# Side-chain replacements in a nanobody directed at acyl-CoA-binding protein

Target, acyl-CoA-binding protein (ACBP): MSDLQARFDQAQLDVKGLSERPSNMTLLRLYALFKQGSDGDAHGDKPGFTDIVGRYKYEAWEGLKGTSQDDARQKYIELVEELKSGATT

Starting nanobody: QWQLVESGGGLVQAGGSLRLSCTASGFTVSDTPTGWYRQTAGNEREWVAFIFSGGRTIYADSVKGRFTISRDNAKNTVYLQMNSLKPEDTAVYYCATIDLDFGPNPSGSFYWGQGTPVTVSS

The site on ACBP was mostly helical. The nanobody's third complementarity-determining region (CDR3) lay across target Leu27, Leu28, Leu30 and Tyr31 and reached the target loop bearing Arg21 and Pro22. CDR1, CDR2 and the ends of CDR3 gathered around target Ile52, Val53 and Tyr56. Residues are numbered sequentially along each chain, without an antibody numbering scheme.

Each step was compared with the working design, the best variant up to that point. All structures and effects came from calculation, and none was measured in the laboratory.

## 1. Glycine 108 to phenylalanine

Gly108 in CDR3, which only grazed target Val53 and Lys57, became phenylalanine. Computed binding was essentially unchanged, and the starting design was retained. The ring lay against target Leu28, Tyr31, Val53, Tyr56 and Lys57, but contacts lost elsewhere may have offset this packing.

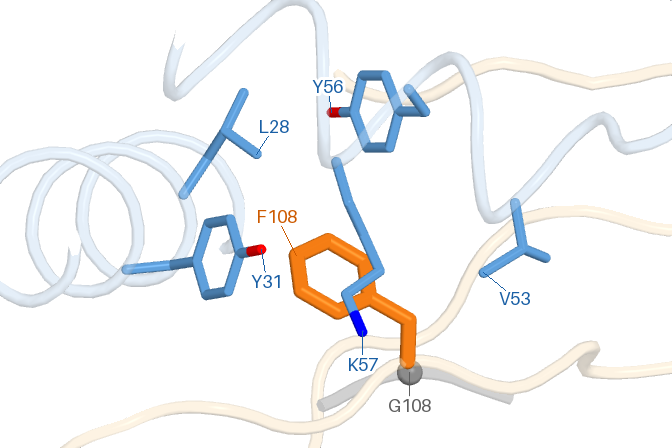
Glycine 108 (old, gray) to phenylalanine (new, orange), with target Leu28, Tyr31, Val53, Tyr56 and Lys57 in blue. Here and below, any dashes link polar atoms that lie close in one sampled model; the discussion ignores those that don't recur across predictions.

## 2. Isoleucine 58 to leucine and proline 104 to alanine

Ile58 in CDR2 had rested on target Phe49 and Ile52. Pro104 in CDR3 had touched target Gln12, Val15 and Lys16, its backbone hydrogen-bonded to target Tyr76. The double variant was a poorer predicted binder and was set aside. It could not be placed reliably on the target, so contacts could not explain the loss or assign it to either replacement.

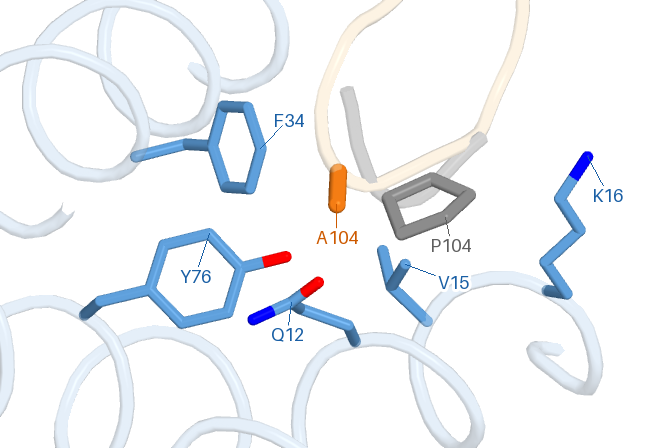
Proline 104 to alanine, with target Gln12, Val15, Lys16 and Tyr76.

## 3. Phenylalanine 102 to valine

Phe102 in CDR3 had contacted target Leu18, Glu20, Arg21 and Pro22. With valine, predicted binding was much stronger, and this variant became the working design. Val102 kept target Arg21 and Pro22 and added Leu27. A compact nonpolar side chain probably fitted between loop and helix more easily than a ring, although it covered less of the target.

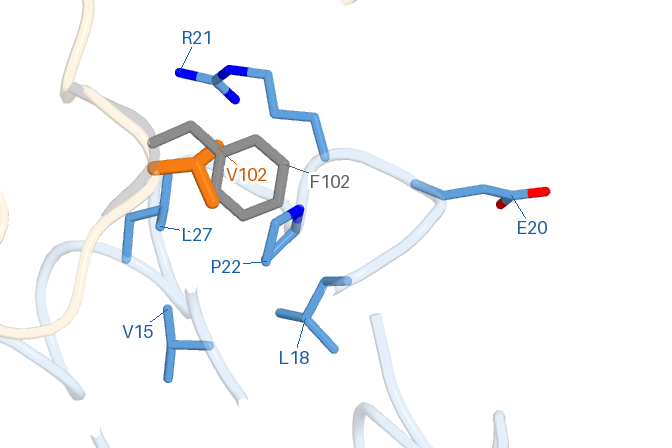
Phenylalanine 102 to valine, with target Leu18, Glu20, Arg21, Pro22 and Leu27.

## 4. Phenylalanine 50 to leucine

Phe50 in CDR2 had leaned on target Ile52. Computed binding went down sharply with leucine, so phenylalanine stayed. The nanobody shifted, bringing Leu50 against target Tyr56 and Glu59 and separating binder Trp2 from target Arg21 and Asn24. The broad ring may have helped to set the orientation of the whole binder.

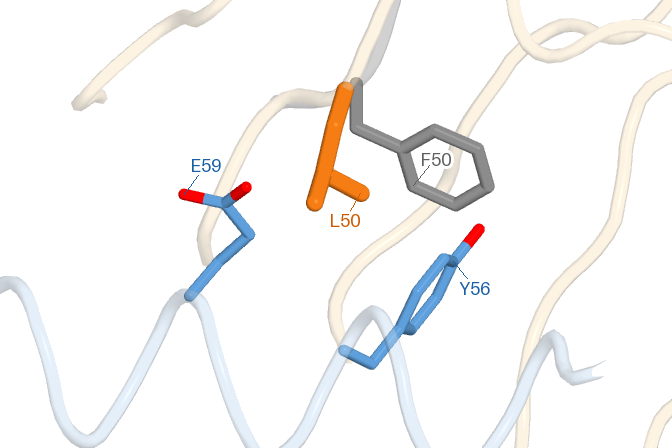
Phenylalanine 50 to leucine, with target Tyr56 and Glu59 and the old binder superimposed on the new pose.

## 5. Aspartate 99 to threonine and glycine 108 to phenylalanine

In CDR3, Asp99 had formed a salt bridge with target Arg21, while Gly108 had brushed target Val53 and Lys57. The pair was predicted to be beneficial, and both replacements were carried forward. Thr99 hydrogen-bonded to target Arg21, and Phe108 made the contacts seen in step 1. Because the ring alone had been neutral there, the gain probably came from threonine or from the combination.

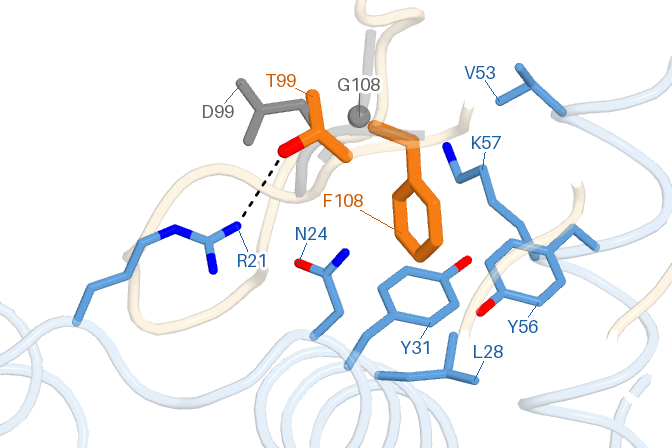
Aspartate 99 to threonine and glycine 108 to phenylalanine, with target Arg21, Leu28, Tyr31 and Tyr56.

## 6. Glycine 103 to arginine and phenylalanine 110 to leucine

Of these CDR3 residues, Gly103 had scarcely reached target Val15, whereas Phe110 had covered target Ile52 and Val53. The calculation strongly disfavored the pair, and neither replacement was kept. Arg103 only skimmed target Val15 and Lys16, and Leu110 held target Val53 but lost Ile52. Reduced packing, lost glycine flexibility or a positive charge near target Lys16 could each have contributed.

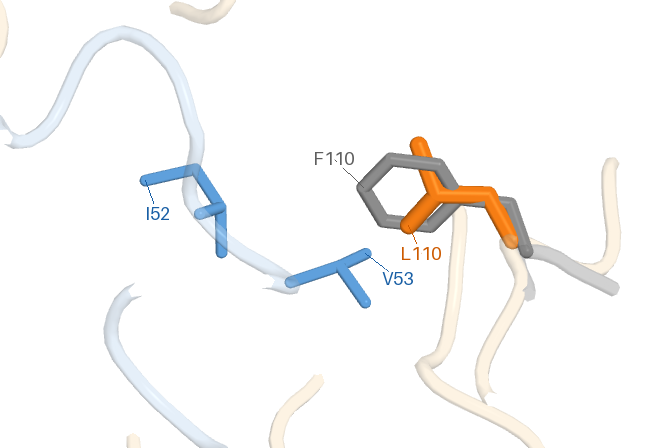
Phenylalanine 110 to leucine, with target Ile52 and Val53.

## 7. Valine 102 to glutamate

Binder Val102 had sat against target Arg21, Pro22 and Leu27. Predicted binding was weaker with glutamate, and valine remained. Glu102 still touched target Arg21 and Pro22, but lost Leu27 and formed no salt bridge. Despite the nearby arginine, this position appeared to suit a small hydrophobic group.

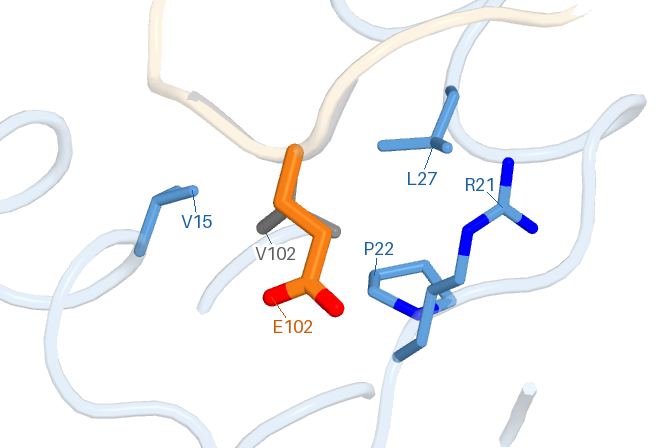
Valine 102 to glutamate, with target Arg21, Pro22 and Leu27.

## 8. Proline 106 to tyrosine

Pro106 in CDR3 had nestled among target Leu27, Leu30 and Tyr31. Tyrosine gave a far poorer predicted binder and was dropped. It lost target Leu27 while gaining Phe34 and a hydrogen bond to Tyr76, and binder Val102 came away from target Arg21. The bulky ring, or the loss of proline's backbone constraint, may have distorted the loop.

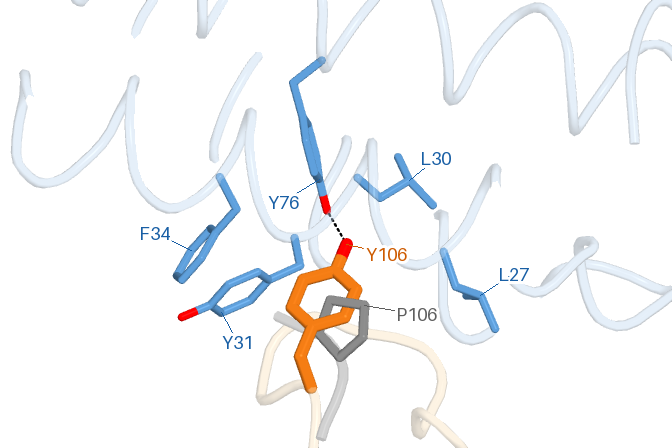
Proline 106 to tyrosine, with target Leu27, Leu30, Tyr31, Phe34 and Tyr76.

## 9. Threonine 32 to leucine

Thr32 in CDR1 had touched target Asn24. The replacement was predicted to be neutral and was not adopted. Leucine met the same residue, suggesting that this contact did not need the threonine hydroxyl.

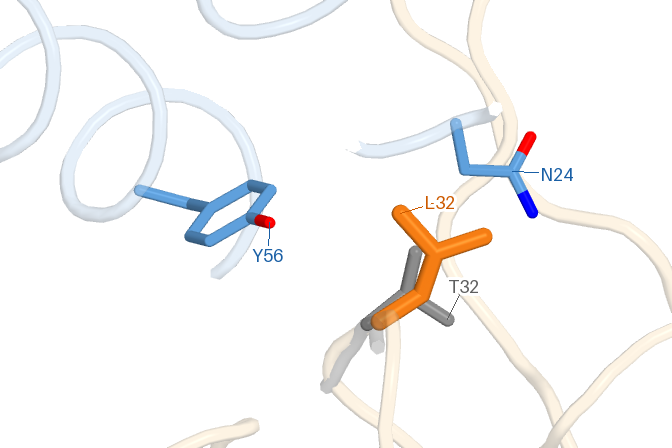
Threonine 32 to leucine, with target Asn24 and Tyr56.

## 10. Phenylalanine 108 to glycine

Binder Phe108 had spanned target Leu28, Tyr31, Val53, Tyr56 and Lys57. Removing the ring left computed binding about level, and the working design kept phenylalanine. Glycine made little contact, but the backbones of binder Leu100 and Pro106 gained hydrogen bonds to target Asn24 and Lys57, respectively, perhaps in compensation. This pointed to Thr99 as the main source of the gain in step 5.

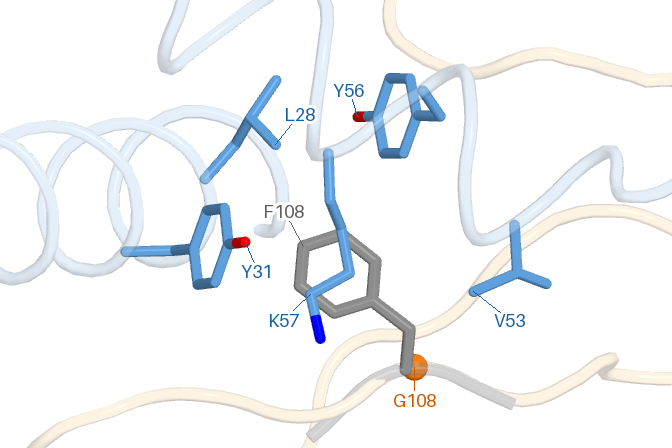
Phenylalanine 108 to glycine, with target Leu28, Tyr31, Val53, Tyr56 and Lys57.

## 11. Phenylalanine 52 to asparagine

The binder's Phe52, in CDR2, had made only glancing contact with the target's Ile52. Computed binding went up, and asparagine entered the working design. It had no persistent target contact itself, but binder Thr32 now reached target Tyr56, and binder Pro33 reached target Ile52. Removing an underused ring may have let CDR1 settle closer.

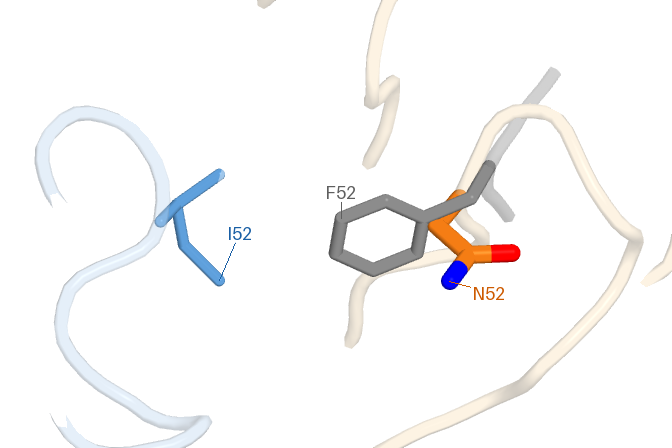
Binder phenylalanine 52 to asparagine, with target Ile52.

## 12. Threonine 99 to tryptophan

Binder Thr99 had hydrogen-bonded to target Arg21. The calculation showed no clear preference, so threonine stayed. Tryptophan lay against the arginine instead. With such different neutral residues performing alike, the earlier gain may have reflected removal of aspartate, whose charge is costly to strip of water even in a salt bridge.

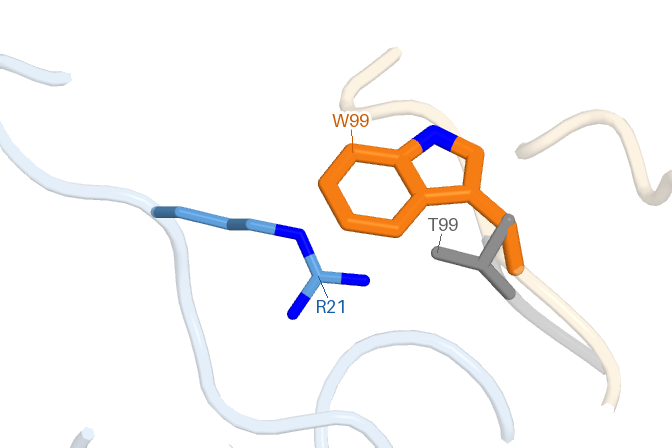
Threonine 99 to tryptophan, with target Arg21.

## 13. Phenylalanine 108 to serine

Serine replaced the binder ring that lay on target Leu28, Tyr31, Val53, Tyr56 and Lys57. Predicted binding was much weaker, and the variant was discarded. Ser108 hardly reached target Val53 and Lys57, and binder Phe110 lost target Ile52. Since glycine had been tolerated, lost bulk alone was an insufficient explanation. A hydroxyl may have suited this largely nonpolar patch poorly, or the ring may have mattered more after step 11.

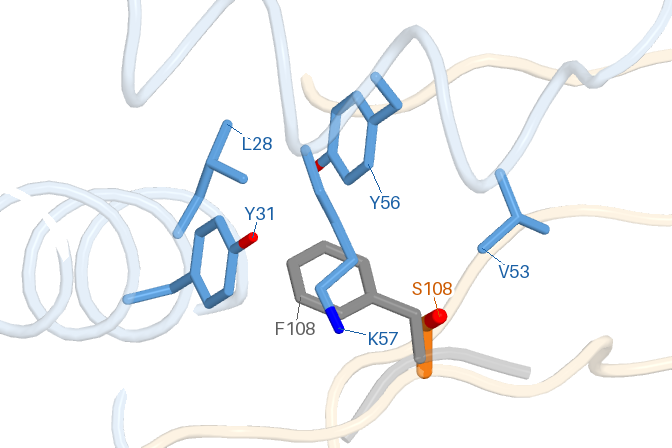
Phenylalanine 108 to serine, with target Leu28, Tyr31, Val53, Tyr56 and Lys57.

## 14. Proline 106 to methionine

Binder Pro106 had contacted target Leu27, Leu30 and Tyr31. Methionine was predicted to be strongly deleterious and was not kept. It touched the same residues, but binder Pro104 lost its backbone hydrogen bond to target Tyr76, and binder Val102 again left target Arg21. As with tyrosine, the likely cause was a change in loop shape.

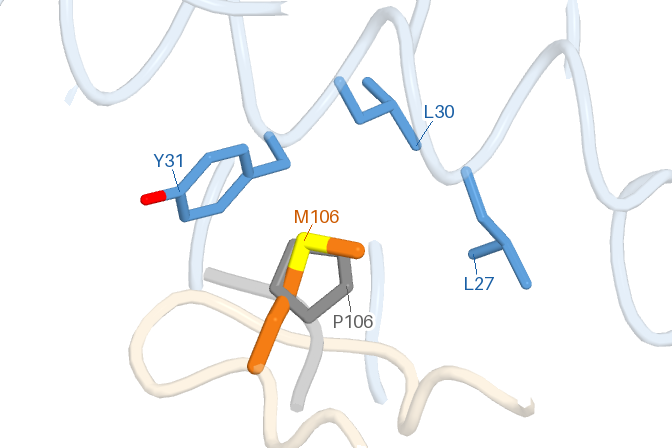
Proline 106 to methionine, with target Leu27, Leu30 and Tyr31.

## 15. Aspartate 101 to alanine and proline 104 to alanine

In CDR3, Asp101 had grazed target Leu27, and Pro104 had met target Gln12, Lys16 and Tyr76. Predicted binding changed little, and the working design stood. Ala101 remained peripheral, while Ala104 kept target Gln12 and the backbone bond to Tyr76, which needs no particular side chain. This cast suspicion on binder Leu58 in step 2, although the backgrounds differed.

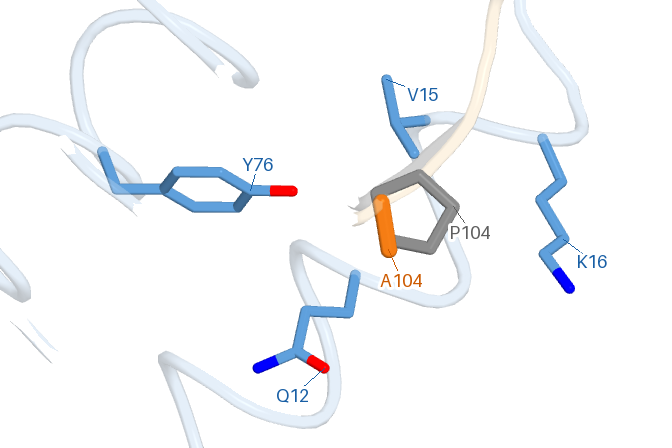
Proline 104 to alanine, with target Gln12, Val15, Lys16 and Tyr76.

## 16. Phenylalanine 108 to methionine

Binder Phe108 had bridged target Leu28, Tyr31, Val53, Tyr56 and Lys57. The methionine variant was a comparable predicted binder, and phenylalanine was retained. Methionine reached all of these except Val53, suggesting that a flexible nonpolar chain could stand in for the ring.

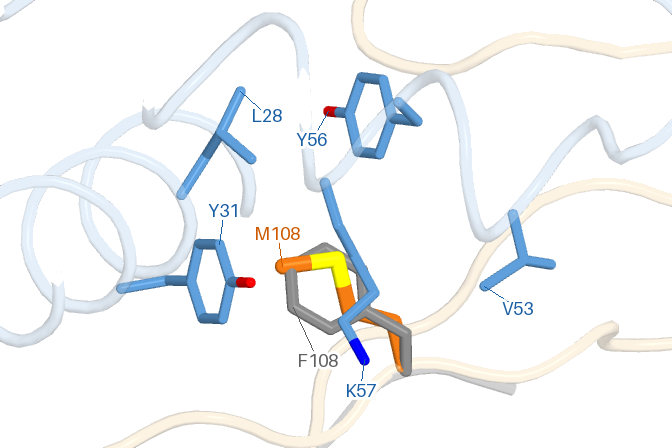
Phenylalanine 108 to methionine, with target Leu28, Tyr31, Val53, Tyr56 and Lys57.

## 17. Isoleucine 98 to asparagine and leucine 100 to alanine

Ile98 in CDR3 had pressed against target Ile52, Val53 and Tyr56. Binder Leu100 had touched target Asn24, Leu27 and Leu28, with a backbone hydrogen bond to Arg21. Computed binding fell steeply, and both replacements were rejected. No dependable model of the complex emerged. Loss of hydrophobic packing was a plausible cause, but the two effects could not be separated.

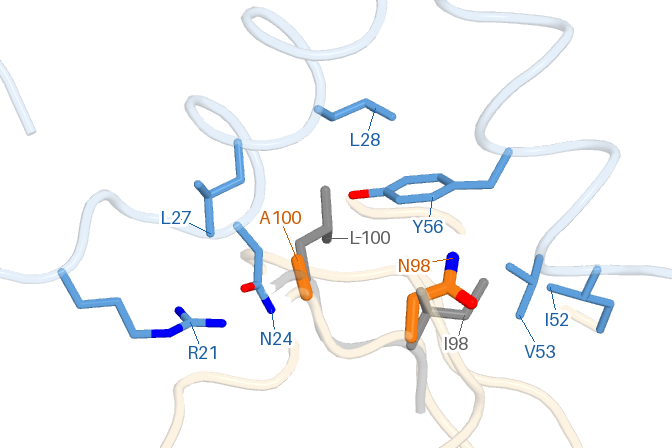
Isoleucine 98 to asparagine and leucine 100 to alanine, with target Leu27, Leu28, Ile52, Val53 and Tyr56.

## The final design and the target's preferences

The best design was that of step 11, a far better predicted binder than the start. It carried phenylalanine 52 to asparagine, aspartate 99 to threonine, phenylalanine 102 to valine and glycine 108 to phenylalanine.

Final nanobody: QWQLVESGGGLVQAGGSLRLSCTASGFTVSDTPTGWYRQTAGNEREWVAFINSGGRTIYADSVKGRFTISRDNAKNTVYLQMNSLKPEDTAVYYCATITLDVGPNPSFSFYWGQGTPVTVSS

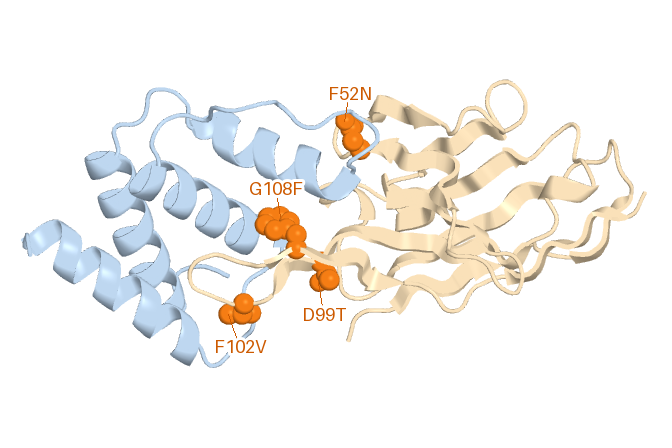
The final complex, with the target pale blue, the binder pale orange and side chains that differ from the start as orange spheres.

The predictions favored nonpolar coverage of two target patches. Binder Leu100, Val102 and Pro106 gathered around target Leu27, while binder Phe50, Ile58, Ile98 and Phe110 surrounded target Ile52. The clearest preferences in the binder were for an aromatic ring at 50, a compact hydrophobic residue at 102 and proline at 106. Support for the hydrophobic residues at 58, 98, 100 and 110 came only from paired replacements. The calculations also favored an uncharged residue at binder position 99 and the smaller, polar asparagine at 52.

They disfavored leucine at binder position 50, phenylalanine or glutamate at 102, larger residues at 106, and serine at 108, where phenylalanine, methionine and glycine were each tolerated in the backgrounds tried. Added contact alone did not ensure stronger predicted binding, which appeared to depend as much on preserving the fit of neighboring residues.